# Redesigning a minibinder against a DUF541 domain-containing protein

The target is a DUF541 domain-containing protein from Desulfobacterales.

Target sequence: MYDVKADIDKNRIYITIGRLEDEAEMQSLAQAASTECRKLKKEFTCITDLRKYEIQDDMFEDYVKQAQEAMIRAGMSKVVRVRRETGLLGHFQFDNVSMDVGYHAENVTTMEEAEKILDEKAE

Starting binder: SQEEIDRRQEKRLRALTKRLIKLVLRYFRIAAAGGDKKKDREIAKQLEEVKREAEELLKKVKAKYMQEILKANIDYLKKVIAEIKAN

Backbone model:
């Protein structure tokens, strides 16, 4: 399951990723992120909620990369990831893809902290 | 240049992380298929090699984001290796 939602007023995309059933769902998530971020203006921000993410396949890295590249091309300026404090295998997958595409996301444990960071980083 | 050194170290870190992920996913698949202690022990040996390589790289990297990722990878490797050996 996943959810992707743009908030035009905040100029922010919200991505929630839980357990993904198959490659088709992974592709659907990547497409949804690409489509949804087009509703936003340049310098939009992103919160990716990984608290329920369960890694099941290393092939998902390709779809994460596809989505991140599309959002960067659309003008994404900053990403904050929300994750549990336990070091989960899926977190390393996202860190690795971020390095590959050339940025470093901040990691926090609550949505409130993520919103605060992005609200305060308005230049 | 330090930028070239950082880029080479990052490629090495990404490769180590990919190996970590593949090995642990293999362990999960074997567990889901009913388990296999011989295969588990071989995976643990390979994870020890990844951990040693990560520890070596951690001594060399200067970039803070790489240090943090390497420390997290090493901590995870310690836990999963212990879990495999306890089974």
């Amino acid at each position: 399951m996943y959810d992707v939602k743009a908030d035009i007023d905040k100029n922010r995309i919200y991505i929630t990723i839980g357990r993904l059933e198959d490659e088709a769902e992974m592709q659907s998530l990547a497409q949804a992120a690409s489509t949804e971020c087009r509703k936003l203006k340049k310098e939009f921000t992103c919160i990716t909620d990984l608290r329920k993410y369960e890694i099941q396949d290393d092939m998902f890295e390709d779809y994460v990369k596809q989505a991140q590249e599309a959002m960067i091309r659309a003008g994404m300026s900053k990403v904050v990831r929300v994750r549990r404090e336990t070091g989960l295998l899926g977190h390393f997958q996202f860190d690795n893809v971020s390095m590959d595409v050339g940025y470093h996301a901040e990691n926090v444990t609550t949505m409130e902290e993520a919103e605060k960071i992005l609200d305060e980083k308005a230049e | 240049s330090q930028e070239e050194i950082d880029r080479r170290q990052e490629k090495r870190l990404r490769a180590l992380t990919k190996r970590l992920i593949k090995l642990v996913l293999r362990y999960f698949r074997i567990a889901a298929a009913g388990g296999d202690k011989k295969k588990d022990r071989e995976i643990a040996k390979q994870l020890e090699e990844v951990k040693r390589e990560a520890e070596e790289l951690l001594k060399k990297v200067k970039a803070k984001y790489m240090q943090e990722i390497l420390k997290a990878n090493i901590d995870y490797l310690k836990k999963v290796i212990a879990e495999i050996k306890a089974n």

All structures and effects described here are computational predictions, scored at the binding interface rather than measured.

## Y76→W

Y76, on the binder's third helix, rests against the target's L89 and F92. With tryptophan in its place, the variant is inferior by the score, and the starting design remains the parent, the basis for further mutations. W76 keeps both contacts and adds the target's L88, so the larger ring may simply fit less comfortably.

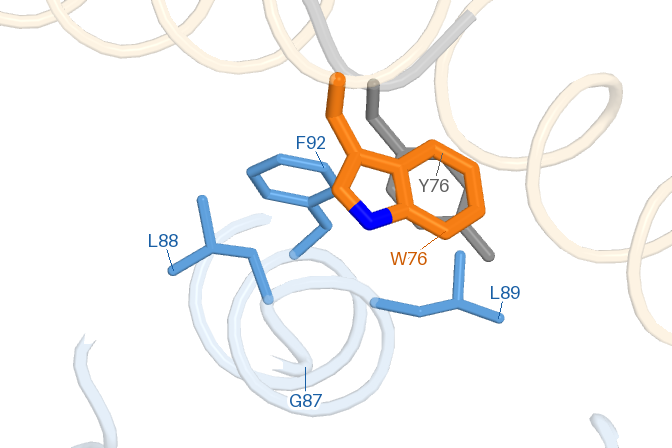
Y76→W beside the target's L88, L89 and F92, with the old side chain gray, the new one orange and target residues blue. Here and below, any dashes link polar atoms that lie close in one sampled model; a bond that most other predictions lack is treated as absent in the text.

## R14→M

R14, on the binder's first helix, lies against the target's N96, M99 and D100, with a backbone hydrogen bond to N96. Methionine scores about level with the parent and is not kept. It preserves all these contacts, suggesting that arginine's charge matters little despite the nearby aspartate.

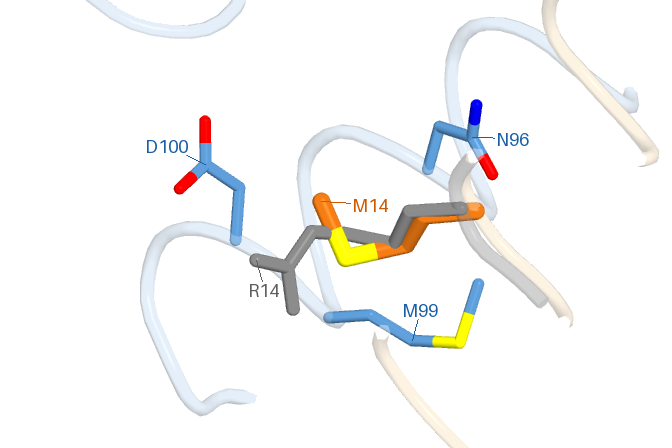
R14→M with the target's N96, M99 and D100.

## L13→Q/R14→I

Binder L13 touches the target's M99, while R14 spans N96, M99 and D100. This variant is superior by the score and becomes the parent. Q13 and I14 retain those contacts, and binder I69 now meets the target's D95. Isoleucine may sit more snugly than flexible arginine, but neither mutation can be credited alone.

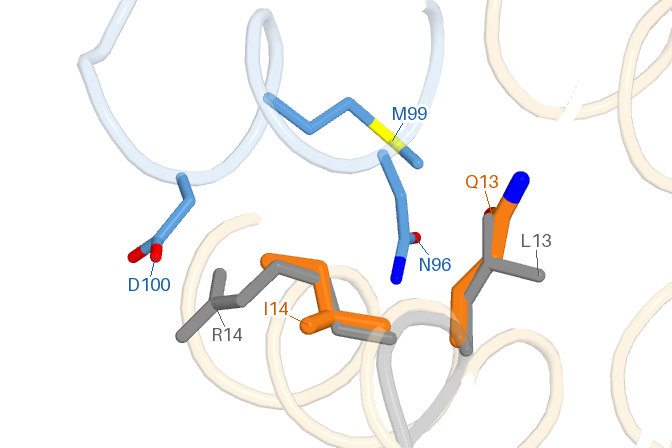
L13→Q/R14→I with the target's N96, M99 and D100.

## N73→Q

N73, on the binder's third helix, only grazes the target's F92. The score rates glutamine superior, so it is carried forward. One extra methylene probably lets Q73 settle against the aromatic ring. Nearby, binder M66 gains the target's M99 and Y76 gains L88, while binder L20 and I21 loosen their contact with F92.

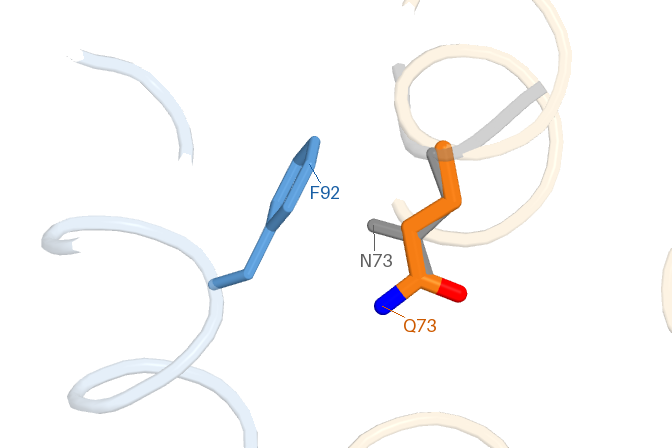
N73→Q next to the target's F92.

## F28→R

On the binder's first helix, F28 makes only glancing contact with the target's L89. Arginine leaves the score essentially unchanged, and the parent stands. R28 merely brushes the target's I55 and L89, which suggests a position too peripheral for this change of chemistry to matter.

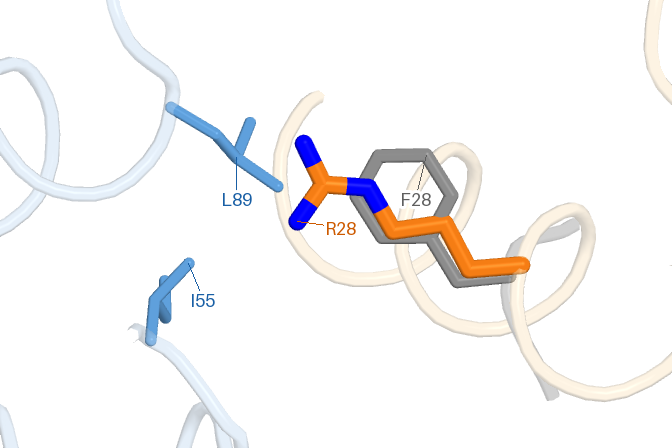
F28→R near the target's I55 and L89.

## I14→A

Binder I14 covers the target's N96, M99 and D100 and has the backbone hydrogen bond to N96. The alanine variant is far inferior by the score and is discarded. A14 scarcely reaches N96, the hydrogen bond disappears, and binder E10 and M66 both lose the target's M99. A methyl group seems too small to support this part of the interface.

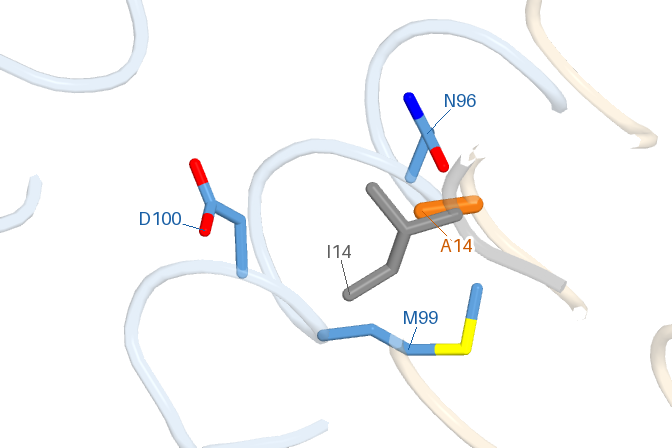
I14→A with the target's N96, M99 and D100.

## L25→K

L25, on the binder's first helix, bridges the target's I55–D57 loop and its helical L89. By the score, lysine is far inferior, so leucine stays. K25 still touches I55, and it forms a hydrogen bond to the Q56 backbone and a salt bridge with D58, but it gives up L89. Polar interactions must compete with water, and these probably cannot repay the lost hydrophobic packing.

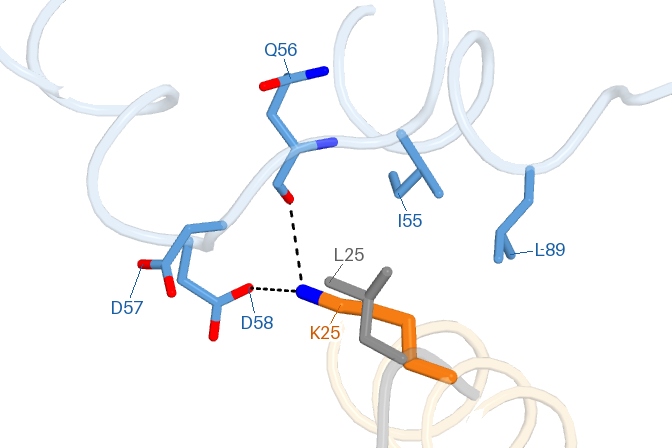
L25→K among the target's I55, Q56, D57, D58 and L89.

## Q73→I

Binder Q73 leans on the target's F92. Isoleucine ties with the parent and is not adopted. I73 also lies against F92, as binder L20 does once more, while binder M66 and Y76 lose the target's M99 and L88 respectively. Good contact with the ring appears to matter more at position 73 than polarity does.

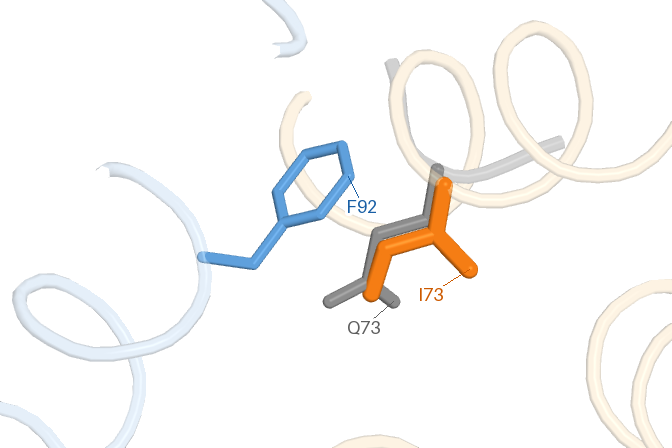
Q73→I next to the target's F92.

## Q13→N/L20→F/I69→S/A72→G

On the binder's first helix, Q13 touches the target's M99, and L20 skims L89 and F92. On its third, I69 meets the target's D95 and A72 meets F92. The combination proves inferior by the score and is dropped.

N13 keeps M99, and F20 presses more fully against L89 and F92. However, S69 loses D95, and G72 hardly reaches F92. Shrinking these two side chains may cost more than phenylalanine adds, and glycine tends to destabilize helices, though the effects cannot be separated.

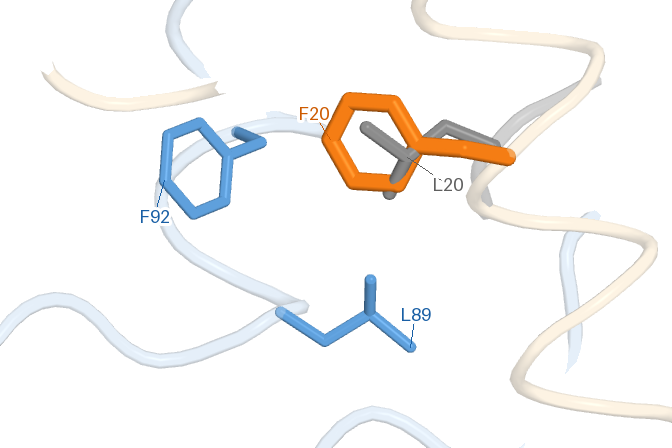
L20→F with the target's L89 and F92.

## T17→N

T17, on the binder's first helix, nestles against the target's F92 and N96. Asparagine makes the design far inferior by the score, and threonine is retained. N17 keeps both contacts and even adds hydrogen bonds to N96 and the F92 backbone, so the contacts do not readily explain the result. Perhaps burying an amide here costs more than those bonds return.

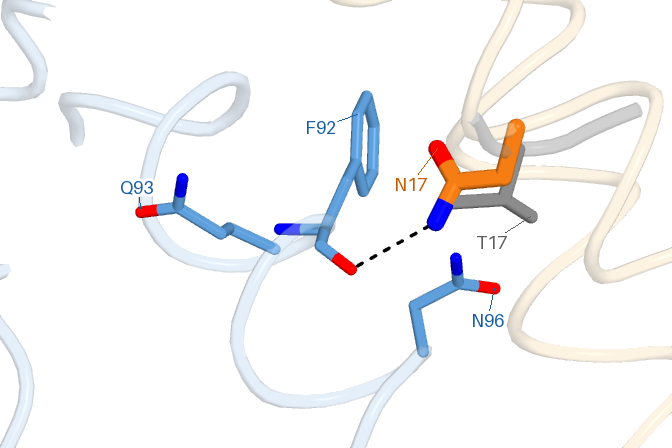
T17→N with the target's F92, Q93 and N96.

## Q13→F/I14→V/K22→E/V24→I

All four positions are on the binder's first helix. Q13 touches the target's M99, I14 covers N96, M99 and D100, K22 grazes D58, and V24 meets L89. Together the mutations score as far inferior, and none is kept.

F13, V14 and I24 preserve their predecessors' contacts, but E22 has no lasting partner. Binder I21 and L25 both lose the target's L89, and L25 also loses Q56. The helix may have shifted off this hydrophobic patch, and E22 may be repelled by the target's D58, but no single cause is isolated.

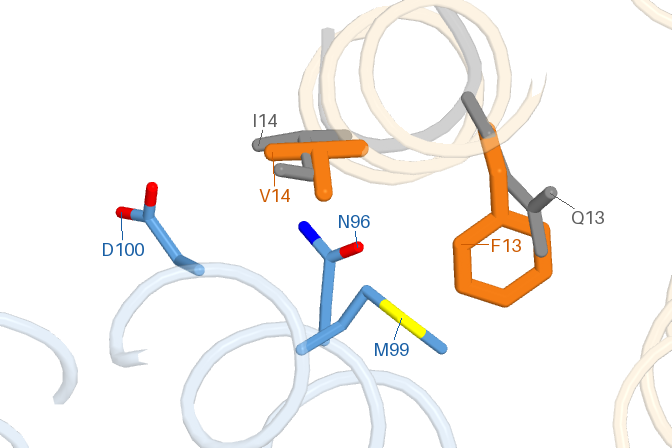
Q13→F/I14→V with the target's N96, M99 and D100.

## R29→I/Y76→W

Binder R29, on the first helix, has no persistent contact with the target, whereas Y76 now touches its L88, L89 and F92. The pair is inferior to the parent by the score and is set aside. I29 remains out of contact, and W76 reaches nothing new. Tryptophan is the likelier cause, since it was also unfavorable alone.

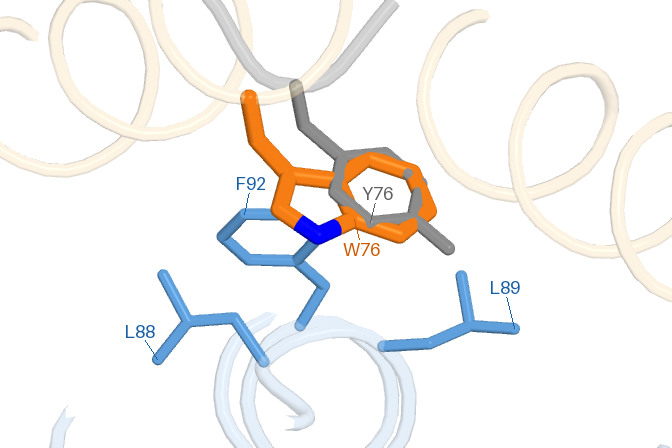
Y76→W with the target's L88, L89 and F92.

## I30→V/K71→R

Neither I30 on the binder's first helix nor K71 on its third consistently touches the target. The score is much the same after these conservative mutations, so the parent is unchanged. V30 and R71 also stay clear of the interface. Binder M66 and Y76 lose the target's M99 and L88 respectively, suggesting that those contacts are marginal.

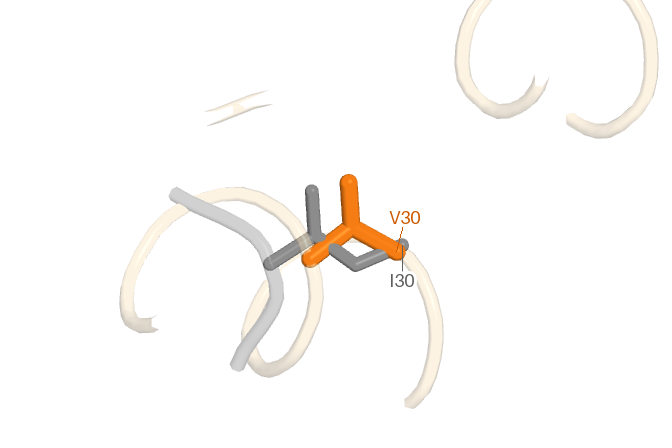
I30→V, with no target residue close enough to be drawn.

## F28→R/K51→L/M66→K/A72→L

Binder F28 brushes the target's L89, and K51, on the second helix, is outside the interface. On the binder's third helix, M66 touches the target's M99 and A72 touches F92. The score finds this variant superior, and all four mutations pass into the new parent.

L72 reaches both L88 and F92 of the target, and binder I21 regains F92, although Y76 loses L88. K66 keeps M99, R28 remains peripheral, and L51 makes no contact. Fuller hydrophobic packing by L72 is a plausible explanation, but that mutation is never tested alone.

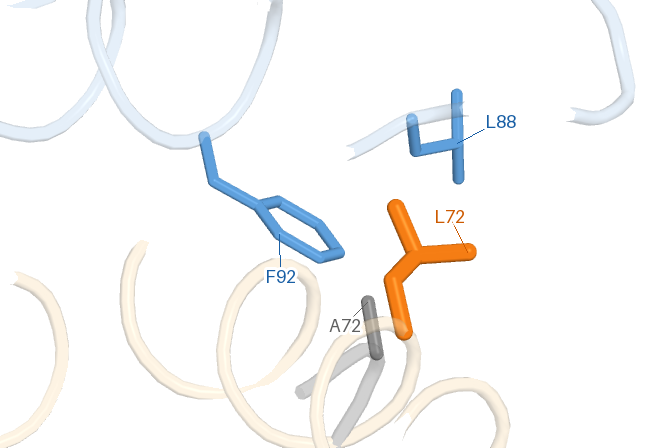
A72→L with the target's L88 and F92.

## Q13→D/Q73→M

Binder Q13 lies against the target's M99, and Q73 against F92. Replacing both gives a design inferior by the score, which is not kept. D13 and M73 hold the same partners, but binder I21 loses F92, L25 loses I55, and T17 loses a hydrogen bond that it makes to the target's N96 in the parent. Aspartate is a poor helix former and adds negative charge near the target's D100, though methionine could also be responsible.

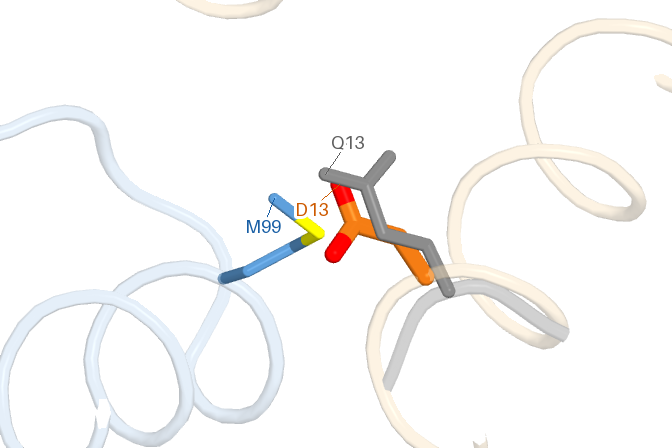
Q13→D beside the target's M99.

## Y65→M

Y65, on the binder's third helix, rests against H104 in a target loop. Methionine comes out inferior by the score, so tyrosine stays. M65 still touches H104, but a flexible chain probably complements the histidine less well than a flat aromatic ring does.

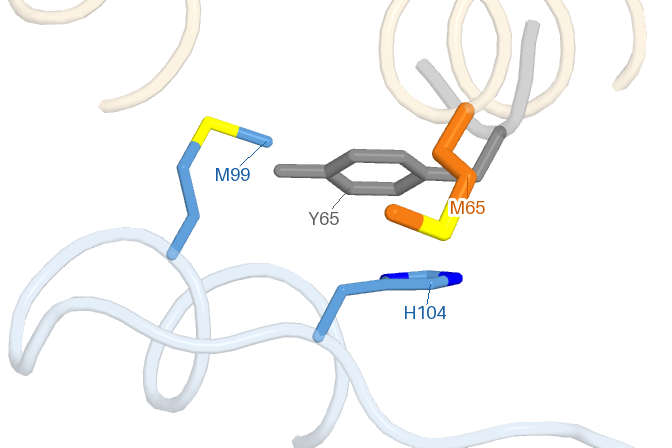
Y65→M near the target's M99 and H104.

## K22→E/Y65→L

Binder K22 lightly touches the target's D58, and Y65 lies against H104. By the score this variant is inferior, and it is rejected. E22 loses D58, and L65 trades H104 for the target's E106. Binder K66 moves from the target's M99 to H104, I21 loses F92, and T17 loses its hydrogen bond to N96. Removing the aromatic ring may unsettle the interface, but the charge reversal could contribute too.

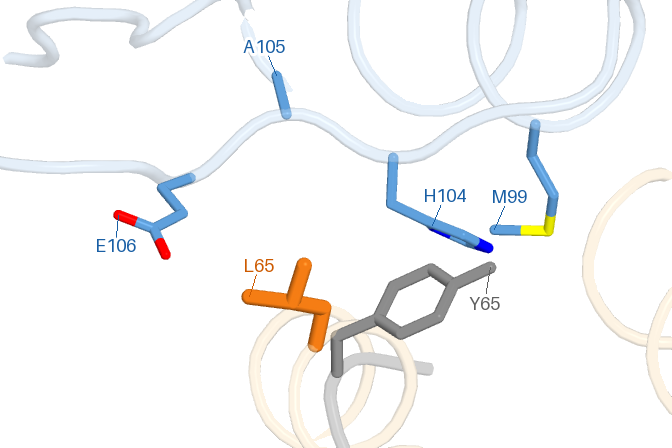
Y65→L with the target's M99, H104, A105 and E106.

## The resulting design

The best design carries L13→Q/R14→I/F28→R/K51→L/M66→K/A72→L/N73→Q. It is far superior to the starting binder by the score, and its interface is predicted with confidence.

Final binder: SQEEIDRRQEKRQIALTKRLIKLVLRYRRIAAAGGDKKKDREIAKQLEEVLREAEELLKKVKAKYKQEILKLQIDYLKKVIAEIKAN

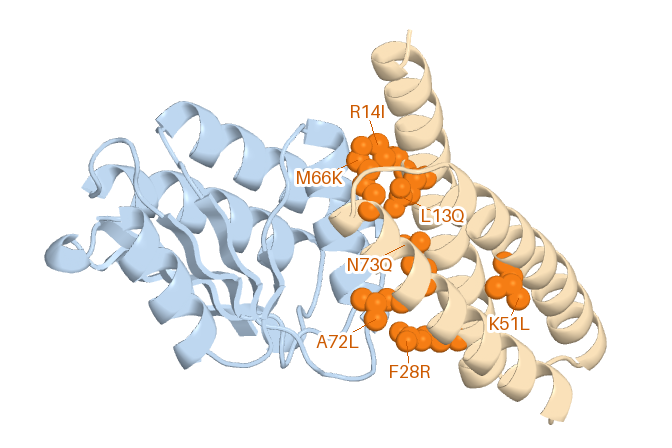
The final complex, with the target pale blue, the binder pale orange and side chains that differ from the start as orange spheres.

## What the predictions favor

The predictions favor a binder whose first and third helices cover the target's L88, L89, F92, N96 and M99. Binder I21, V24, L72 and Y76 supply hydrophobic surface around the leucines and F92, while position 73 does well with glutamine or isoleucine against that ring. L25 links the target's L89 to its I55–D57 loop and is best left hydrophobic.

Binder position 14 needs enough side chain to span the target's N96, M99 and D100, and isoleucine, paired with Q13, does best among those tried. Position 17 favors threonine beside F92 and N96, and position 65 favors tyrosine against H104. At the rim, binder K18 forms a modelled salt bridge with the target's E61, though its value is untested.

The mutations to avoid are alanine at binder position 14, asparagine at 17, lysine at 25, methionine at 65 and tryptophan at 76. Glutamate at 22 is suspect, but appears only alongside other mutations. On this target, added hydrogen bonds or salt bridges do not guarantee stronger predicted binding, and close, largely nonpolar packing seems the better guide.